Q: An arginine stands out from the target's sheet, a positive charge beside a patch of aromatic and aliphatic side chains. The target is a RIO-like serine/threonine protein kinase from Bacillales, and the binder is a 63-residue minibinder.

The target sequence: MMKETNSSKEYHFIGEGKQGRVFRISPNCCIKVYSEKRHAERERKAYQAAQGSPIIPKLHEYGSNYIIIDYVQGPTLKQYLKEKGYISKSITEQILSLLKEQERLGFTRIDAAVRHIFITEDMNLKLIDLTNCYQHTSSAPRMLLKSLNNMGFLHSFLEHVKGLDPTLYSKWKKMI

The starting binder: MTFDEFLEKFEKDADDVLKNGNHSSADLLVKIFLDVSKSPDFPDEDFEEFVKFFIEAFRRFRQ

Co-folded model of the target and the binder:
Amino acid sequence: MMKETNSSKEYHFIGEGKQGRVFRISPNCCIKVYSEKRHAERERKAYQAAQGSPIIPKLHEYGSNYIIIDYVQGPTLKQYLKEKGYISKSITEQILSLLKEQERLGFTRIDAAVRHIFITEDMNLKLIDLTNCYQHTSSAPRMLLKSLNNMGFLHSFLEHVKGLDPTLYSKWKKMI
Amino acid sequence: MTFDEFLEKFEKDADDVLKNGNHSSADLLVKIFLDVSKSPDFPDEDFEEFVKFFIEAFRRFRQ
């Protein structure tokens, strides 16, 4: 169960997934601590394989039950879009670029919910939580499309996609 | 056990690890943290405070 507090700022409990807990340990780094070594090893290997990618946090250090990665400065895409009240062509273009980068990295899960994508101050997208990056998924990014639809942005997103990548638009339109 | 008792146990075990200071010490420190914080009777409301002590011990080890 995820547990948040307003008390401390330097040692934030960022969140808890089924496989690990994440804490901010410095302005630029967080540690993810895993109860099971196999989960730490699996995600470590994903981060190692993806190092150098513009959408992946840097892996600084690891051990049997932990990894240390960049703390991504900025809001989640969900928070960003909620505050903006609309989704721009520029953000749409960056989302498509993120999906293409996932494919280039050899991920079999070409998908991400808006709550798992962060926007930096430089307006760059970062993907957080590589736990399931090698799990097979559908040919369309169902979590992304569903999360955008739940926020009321799916129609405008797809109109932008139509202009940016008509072939992809046609493919995804059939799956709505 | 009370939070103070859990904290005393953590600090004692962490201090022992820090005295021996080797490459496996970070793993041991994380293991001690997991053992304490996952105890069935660990007070959930004190978890965020406990994390502060873990992070500080971890930073001392890395120095």

How do they meet?

A: Binder helices 2 and 3 lie across target F23, I25, I31, V33 and Y66, with the arginine, R21, and E61 flanking them. All structures and effects here are computed, and none is measured in an experiment. Each round is compared with the reference, the best design so far.

Q: What does E to L at position 56 do?

A: It is predicted to weaken binding. Binder E56, on helix 3, only grazes target Y11, and the variant cannot be placed reliably. So faint a contact hardly explains the loss.

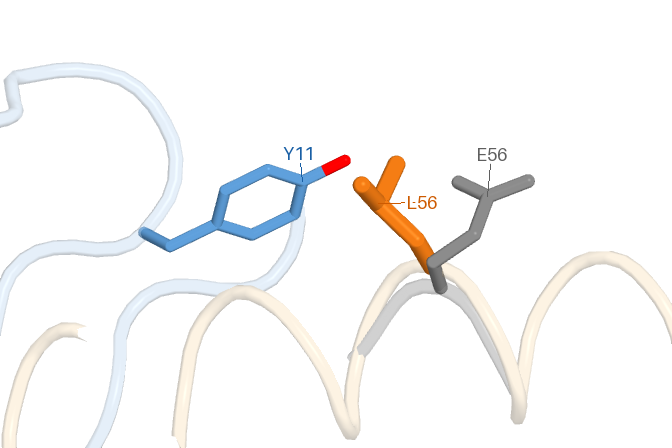
E to L at position 56 near target Y11, overlaid on the earlier pose, with the old side chain gray, the new one orange and target residues blue. These views use one predicted model apiece and draw its polar contacts as dashes; a bond that most other predictions lack is treated as absent in the text.

Q: And F to L at position 58?

A: The calculation disfavors it. Binder F58, on helix 3, rests against target I31, Y66 and I68. With leucine the binding position is uncertain, leaving the cause unclear.

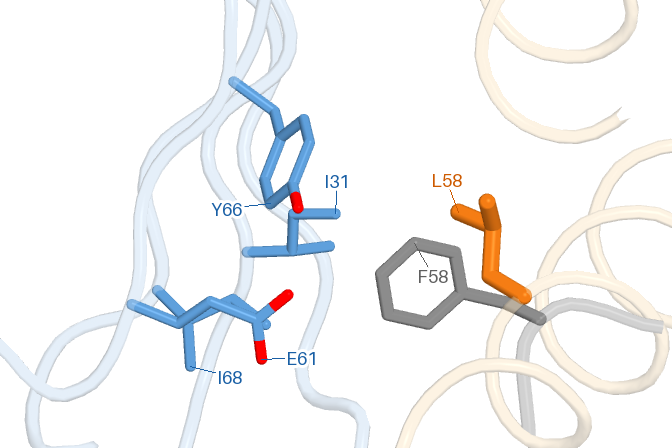
F to L at position 58, overlaid on the earlier pose, with target I31, E61, Y66 and I68.

Q: What about K to E at position 38 with F to Y at position 47?

A: The pair is predicted to boost binding greatly and becomes the reference. On binder helix 2, K38 sits near the like charge of target R21, whereas E38 hydrogen-bonds to target S35. On helix 3, F47 touches target F13, R21 and F23, while Y47 keeps only R21. Relief of charge repulsion is plausible, but this round cannot separate the mutations.

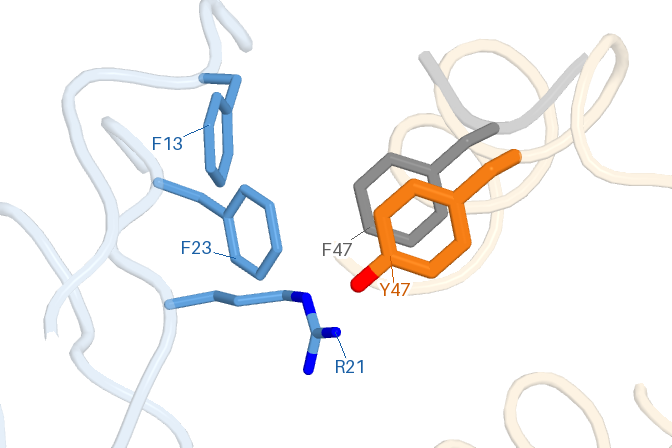
F to Y at position 47, with target F13, R21 and F23.

Q: How does A to M at position 26 fare?

A: It is predicted to strengthen binding and is carried forward. Both residues meet target Y66 from helix 2, and the longer, flexible methionine may cover the ring better. Binder F54 also takes over from F58 against target I31.

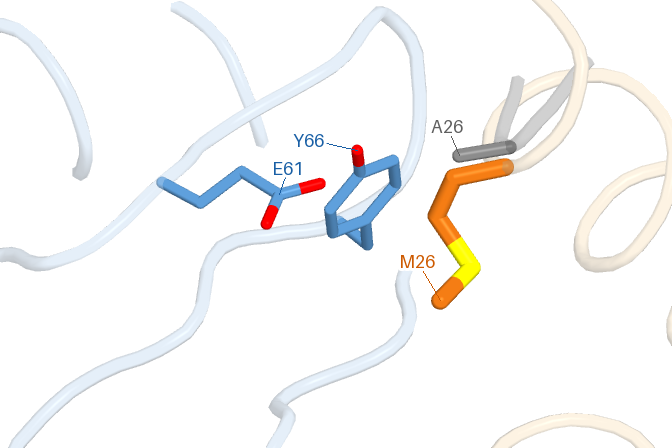
A to M at position 26, with target E61 and Y66.

Q: R to Q at position 62?

A: Binding is predicted to weaken sharply. Binder R62, at the end of helix 3, forms a salt bridge with target E61. Neutral glutamine holds no lasting contact, suggesting that the charge pair matters.

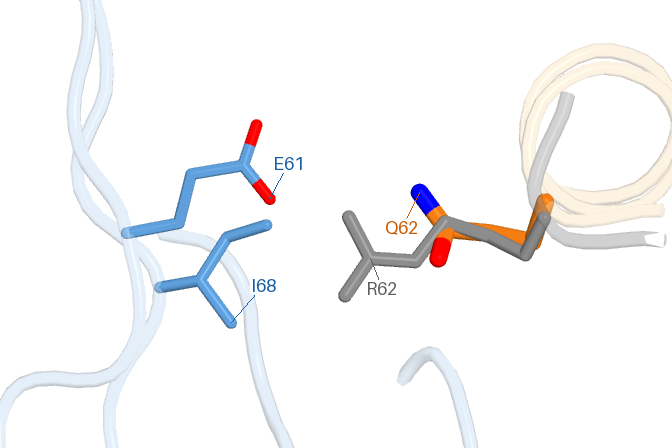
R to Q at position 62, with target E61 and I68.

Q: What follows from D to S at position 27?

A: The calculation strongly disfavors it. Binder D27, on helix 2, lies against target G63 and hydrogen-bonds to the backbone of S64. The serine variant has no dependable placement, perhaps because the carboxylate anchors that turn.

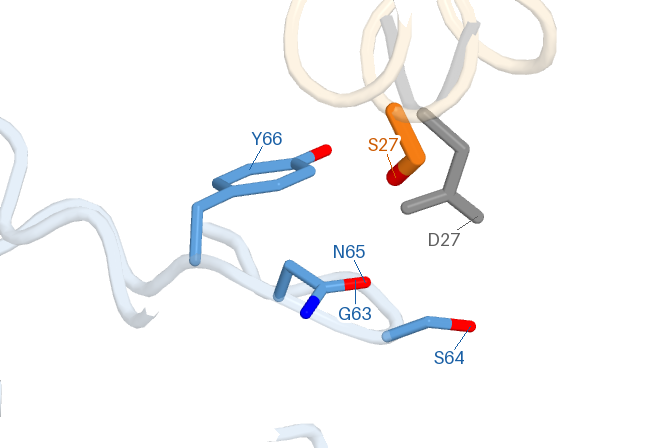
D to S at position 27, overlaid on the earlier pose, with target G63, S64, N65 and Y66.

Q: And Y to F at position 47?

A: Predicted binding is essentially unchanged, so Y47 stays. In the current reference it touches and hydrogen-bonds to target R21; phenylalanine trades that bond for contact with target F13 and F23. The hydroxyl seems dispensable, which points to E38 as the source of the earlier paired gain.

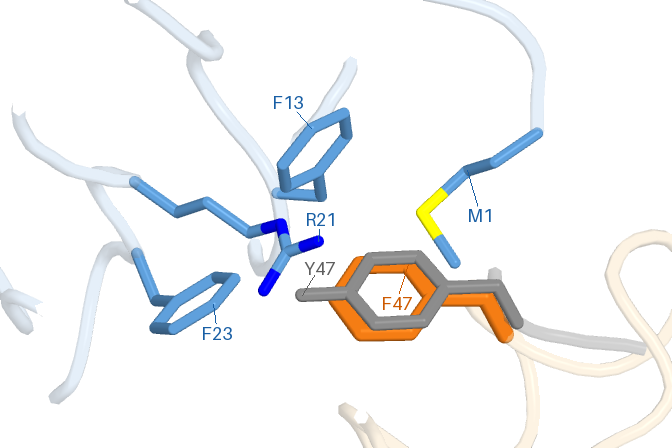
Y to F at position 47, with target F13, R21 and F23.

Q: F to V at position 58?

A: The calculation favors it, and V58 joins the reference. Binder F58 by now touches target I25 and I68. Valine keeps I25, while binder R62 reaches I68, possibly using the freed space. Smaller size is not the whole explanation, since leucine is disfavored in the starting background.

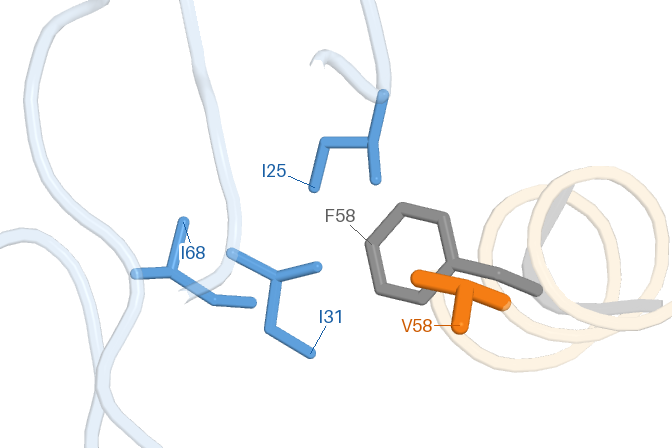
F to V at position 58, with target I25, I31 and I68.

Q: What about L to G at position 34 with E to S at position 38?

A: Together they are predicted to diminish binding greatly. Binder L34, on helix 2, nestles among target V33, Y34, S35 and N65, while glycine merely brushes R21. Serine loses both E38's bond to target S35 and its salt bridge with R21, present in this reference. The binder shifts, and either mutation could be responsible.

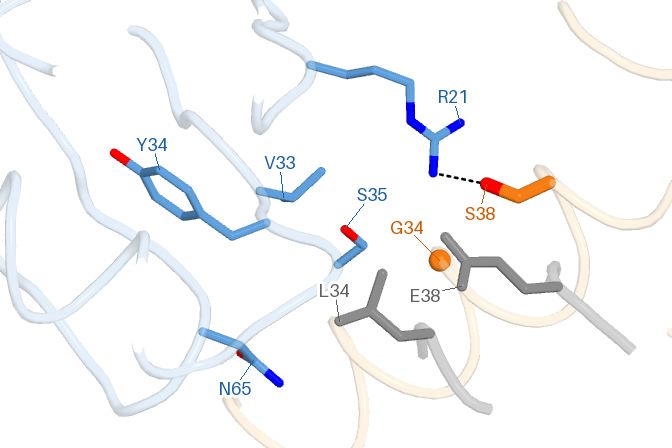
L to G at position 34 and E to S at position 38, with target R21, V33, Y34, S35 and N65.

Q: How does F to Y at position 54 fare?

A: It is predicted to weaken binding substantially. Binder F54, on helix 3, sits among target F23, I31 and V33. Tyrosine retains only F23 and the binder moves, probably because the hydroxyl suits this nonpolar patch poorly.

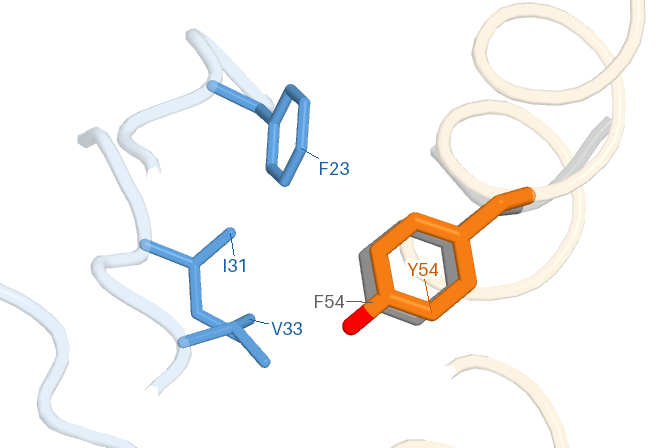
F to Y at position 54, with target F23, I31 and V33.

Q: V to I at position 30 with V to I at position 51?

A: The calculation is indifferent, and the reference stands. Binder I30, on helix 2, keeps valine's contacts with target V33, N65 and Y66, and I51, on helix 3, still meets target F23. Elsewhere, new contacts with target R21 may offset losses at G63 and I31.

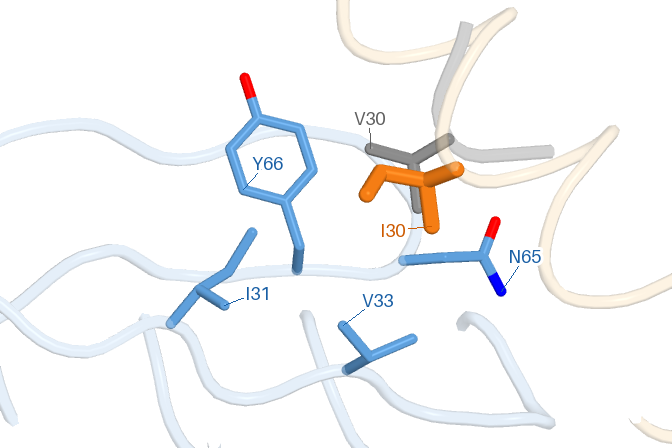
V to I at position 30, with target I31, V33, N65 and Y66.

Q: And E to R at position 38 with Y to K at position 47?

A: This pair is predicted to diminish binding. Binder R38 bonds to the backbone of target S35 but gives up the R21 salt bridge, and K47 loses tyrosine's bond to R21. Added positive charge near that arginine is a likely cost, though neither mutation is isolated.

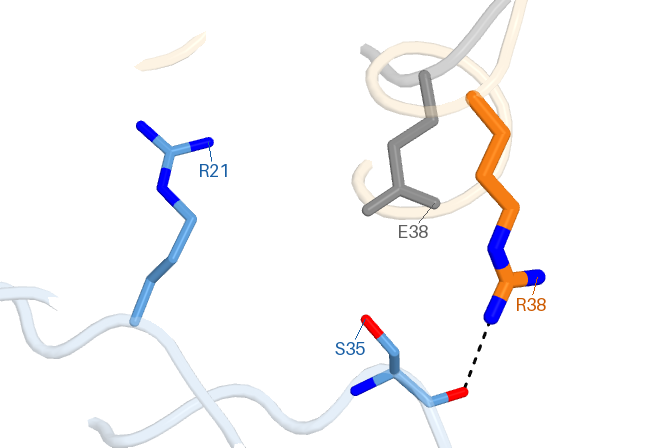
E to R at position 38, with target R21 and S35.

Q: What does I to V at position 55 do?

A: It leaves predicted binding about level and is not adopted. Binder I55, on helix 3, touches target F23 and I25. Valine keeps only I25, which apparently suffices.

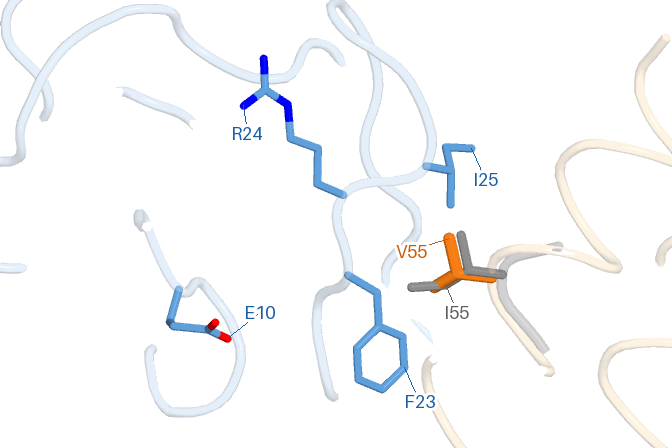
I to V at position 55, with target E10, F23, R24 and I25.

Q: E to K at position 38 with I to K at position 55?

A: The combination is heavily disfavored by the calculation. Binder K38 loses the links to target R21 and S35. K55 keeps target F23 and drops I25, gaining a salt bridge with E10 and a bond to the R24 backbone. Those gains evidently fall short, but the cost cannot be pinned on one lysine.

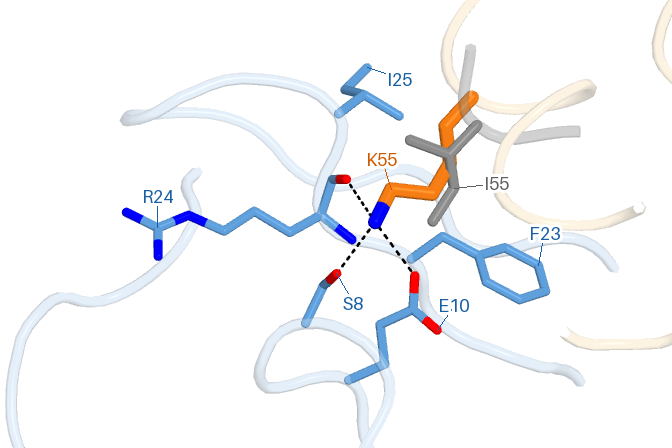
I to K at position 55, with target E10, F23, R24 and I25.

Q: What about K to R at position 31 with F to N at position 54?

A: Binding is predicted to weaken markedly. Binder K31, on helix 2, lies near target K37, and arginine keeps that like charge. Asparagine removes the ring that meets target F23, I31 and V33. That seems the likelier cause, but the mutations come together and the variant's placement is uncertain.

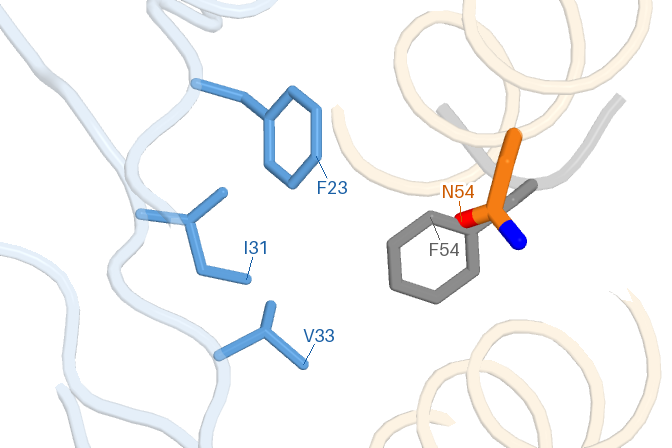
F to N at position 54, with target F23, I31 and V33.

Q: L to Q at position 34 with K to V at position 52?

A: The calculation disfavors them. Binder Q34 keeps target V33 and hydrogen-bonds to R21 and the Y34 backbone, but loses leucine's contact with S35 and N65. On helix 3, V52 reaches target Y11, where lysine has no stable partner. The new bonds may not repay lost packing, though the two effects are entangled.

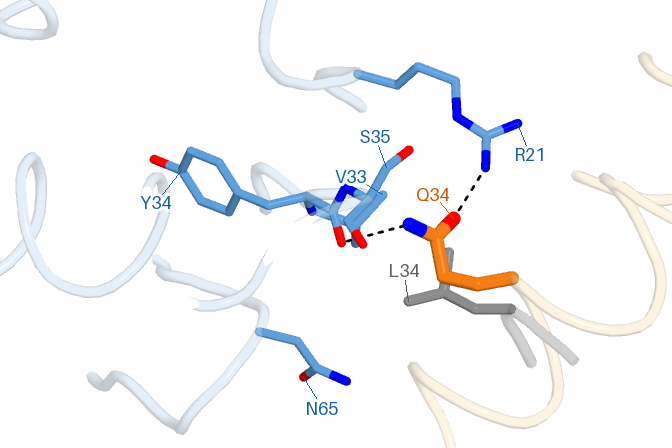
L to Q at position 34, with target R21, V33, Y34, S35 and N65.

Q: And M to I at position 26?

A: It is predicted to diminish binding sharply. Both residues touch target Y66, so the contacts do not explain it. Branched isoleucine may fit the ring less well than flexible methionine.

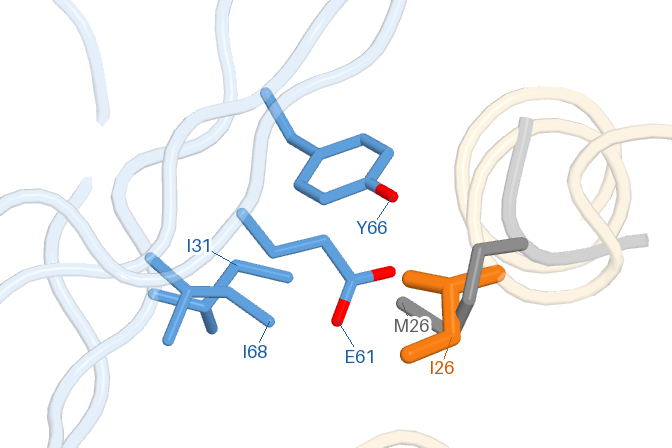
M to I at position 26, with target I31, E61, Y66 and I68.

Q: Y to I at position 47?

A: The calculation disfavors it by a wide margin. Isoleucine loses the bond to target R21 and finds no lasting partner, and contacts elsewhere with target G63, V33 and F23 lapse. Since phenylalanine is tolerated, the missing ring probably matters more than the hydroxyl.

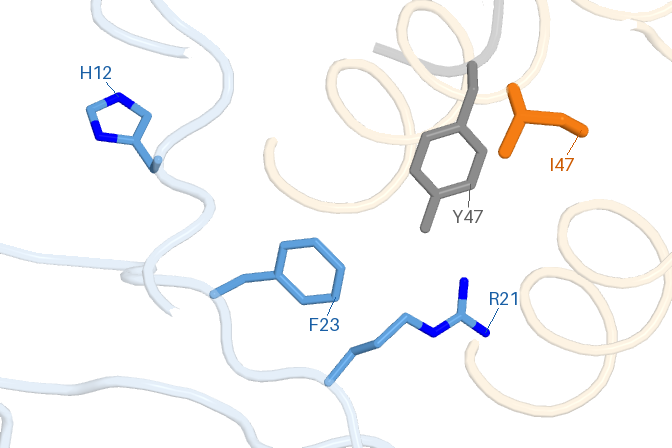
Y to I at position 47, with target H12, R21 and F23.

Q: What about D to Q at position 27 with Y to N at position 47?

A: They are predicted to weaken binding severely, and the variant cannot be positioned with confidence. They replace both the binder aspartate at target G63 and S64 and the ring beside target R21. Either could account for the loss.

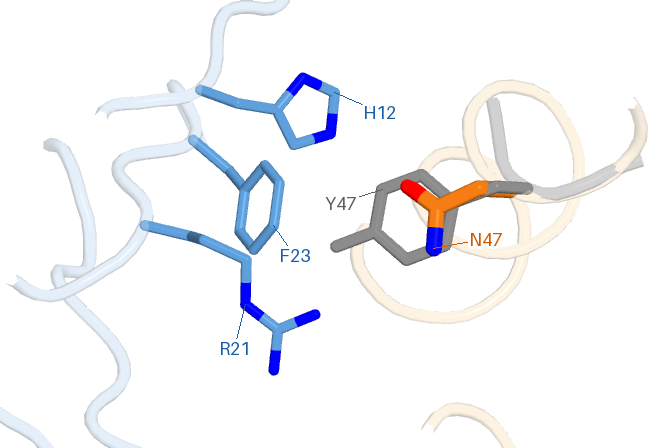
Y to N at position 47, overlaid on the earlier pose, with target H12, R21 and F23.

Q: Which design comes out best?

A: The one carrying M26, E38, Y47 and V58, which is predicted to bind far more strongly than the start, with a confidently modelled interface.

Its sequence: MTFDEFLEKFEKDADDVLKNGNHSSMDLLVKIFLDVSESPDFPDEDYEEFVKFFIEAVRRFRQ

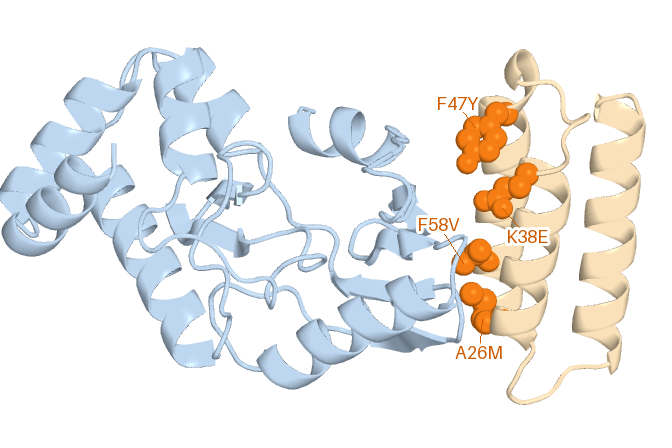
The whole final complex, with the target pale blue, the binder pale orange and side chains that differ from the start as orange spheres.

Q: What does this target want from a binder?

A: The predictions favor a nonpolar center flanked by complementary charges. In the center, they favor binder F54 against target F23, I31 and V33, methionine at 26 against Y66, and valine at 58 against I25. Leucine at 34 also appears useful, on evidence from paired mutations. Positions 30, 51 and 55 tolerate the valine and isoleucine exchanges tried.

Around it, they favor glutamate at 38 and an aromatic ring at 47 by target R21, arginine at 62 opposite E61, and aspartate at 27 by the S64 backbone. They argue against positive charge near R21, polar groups at 54, isoleucine at 26 or 47, and trading nonpolar packing for extra hydrogen bonds.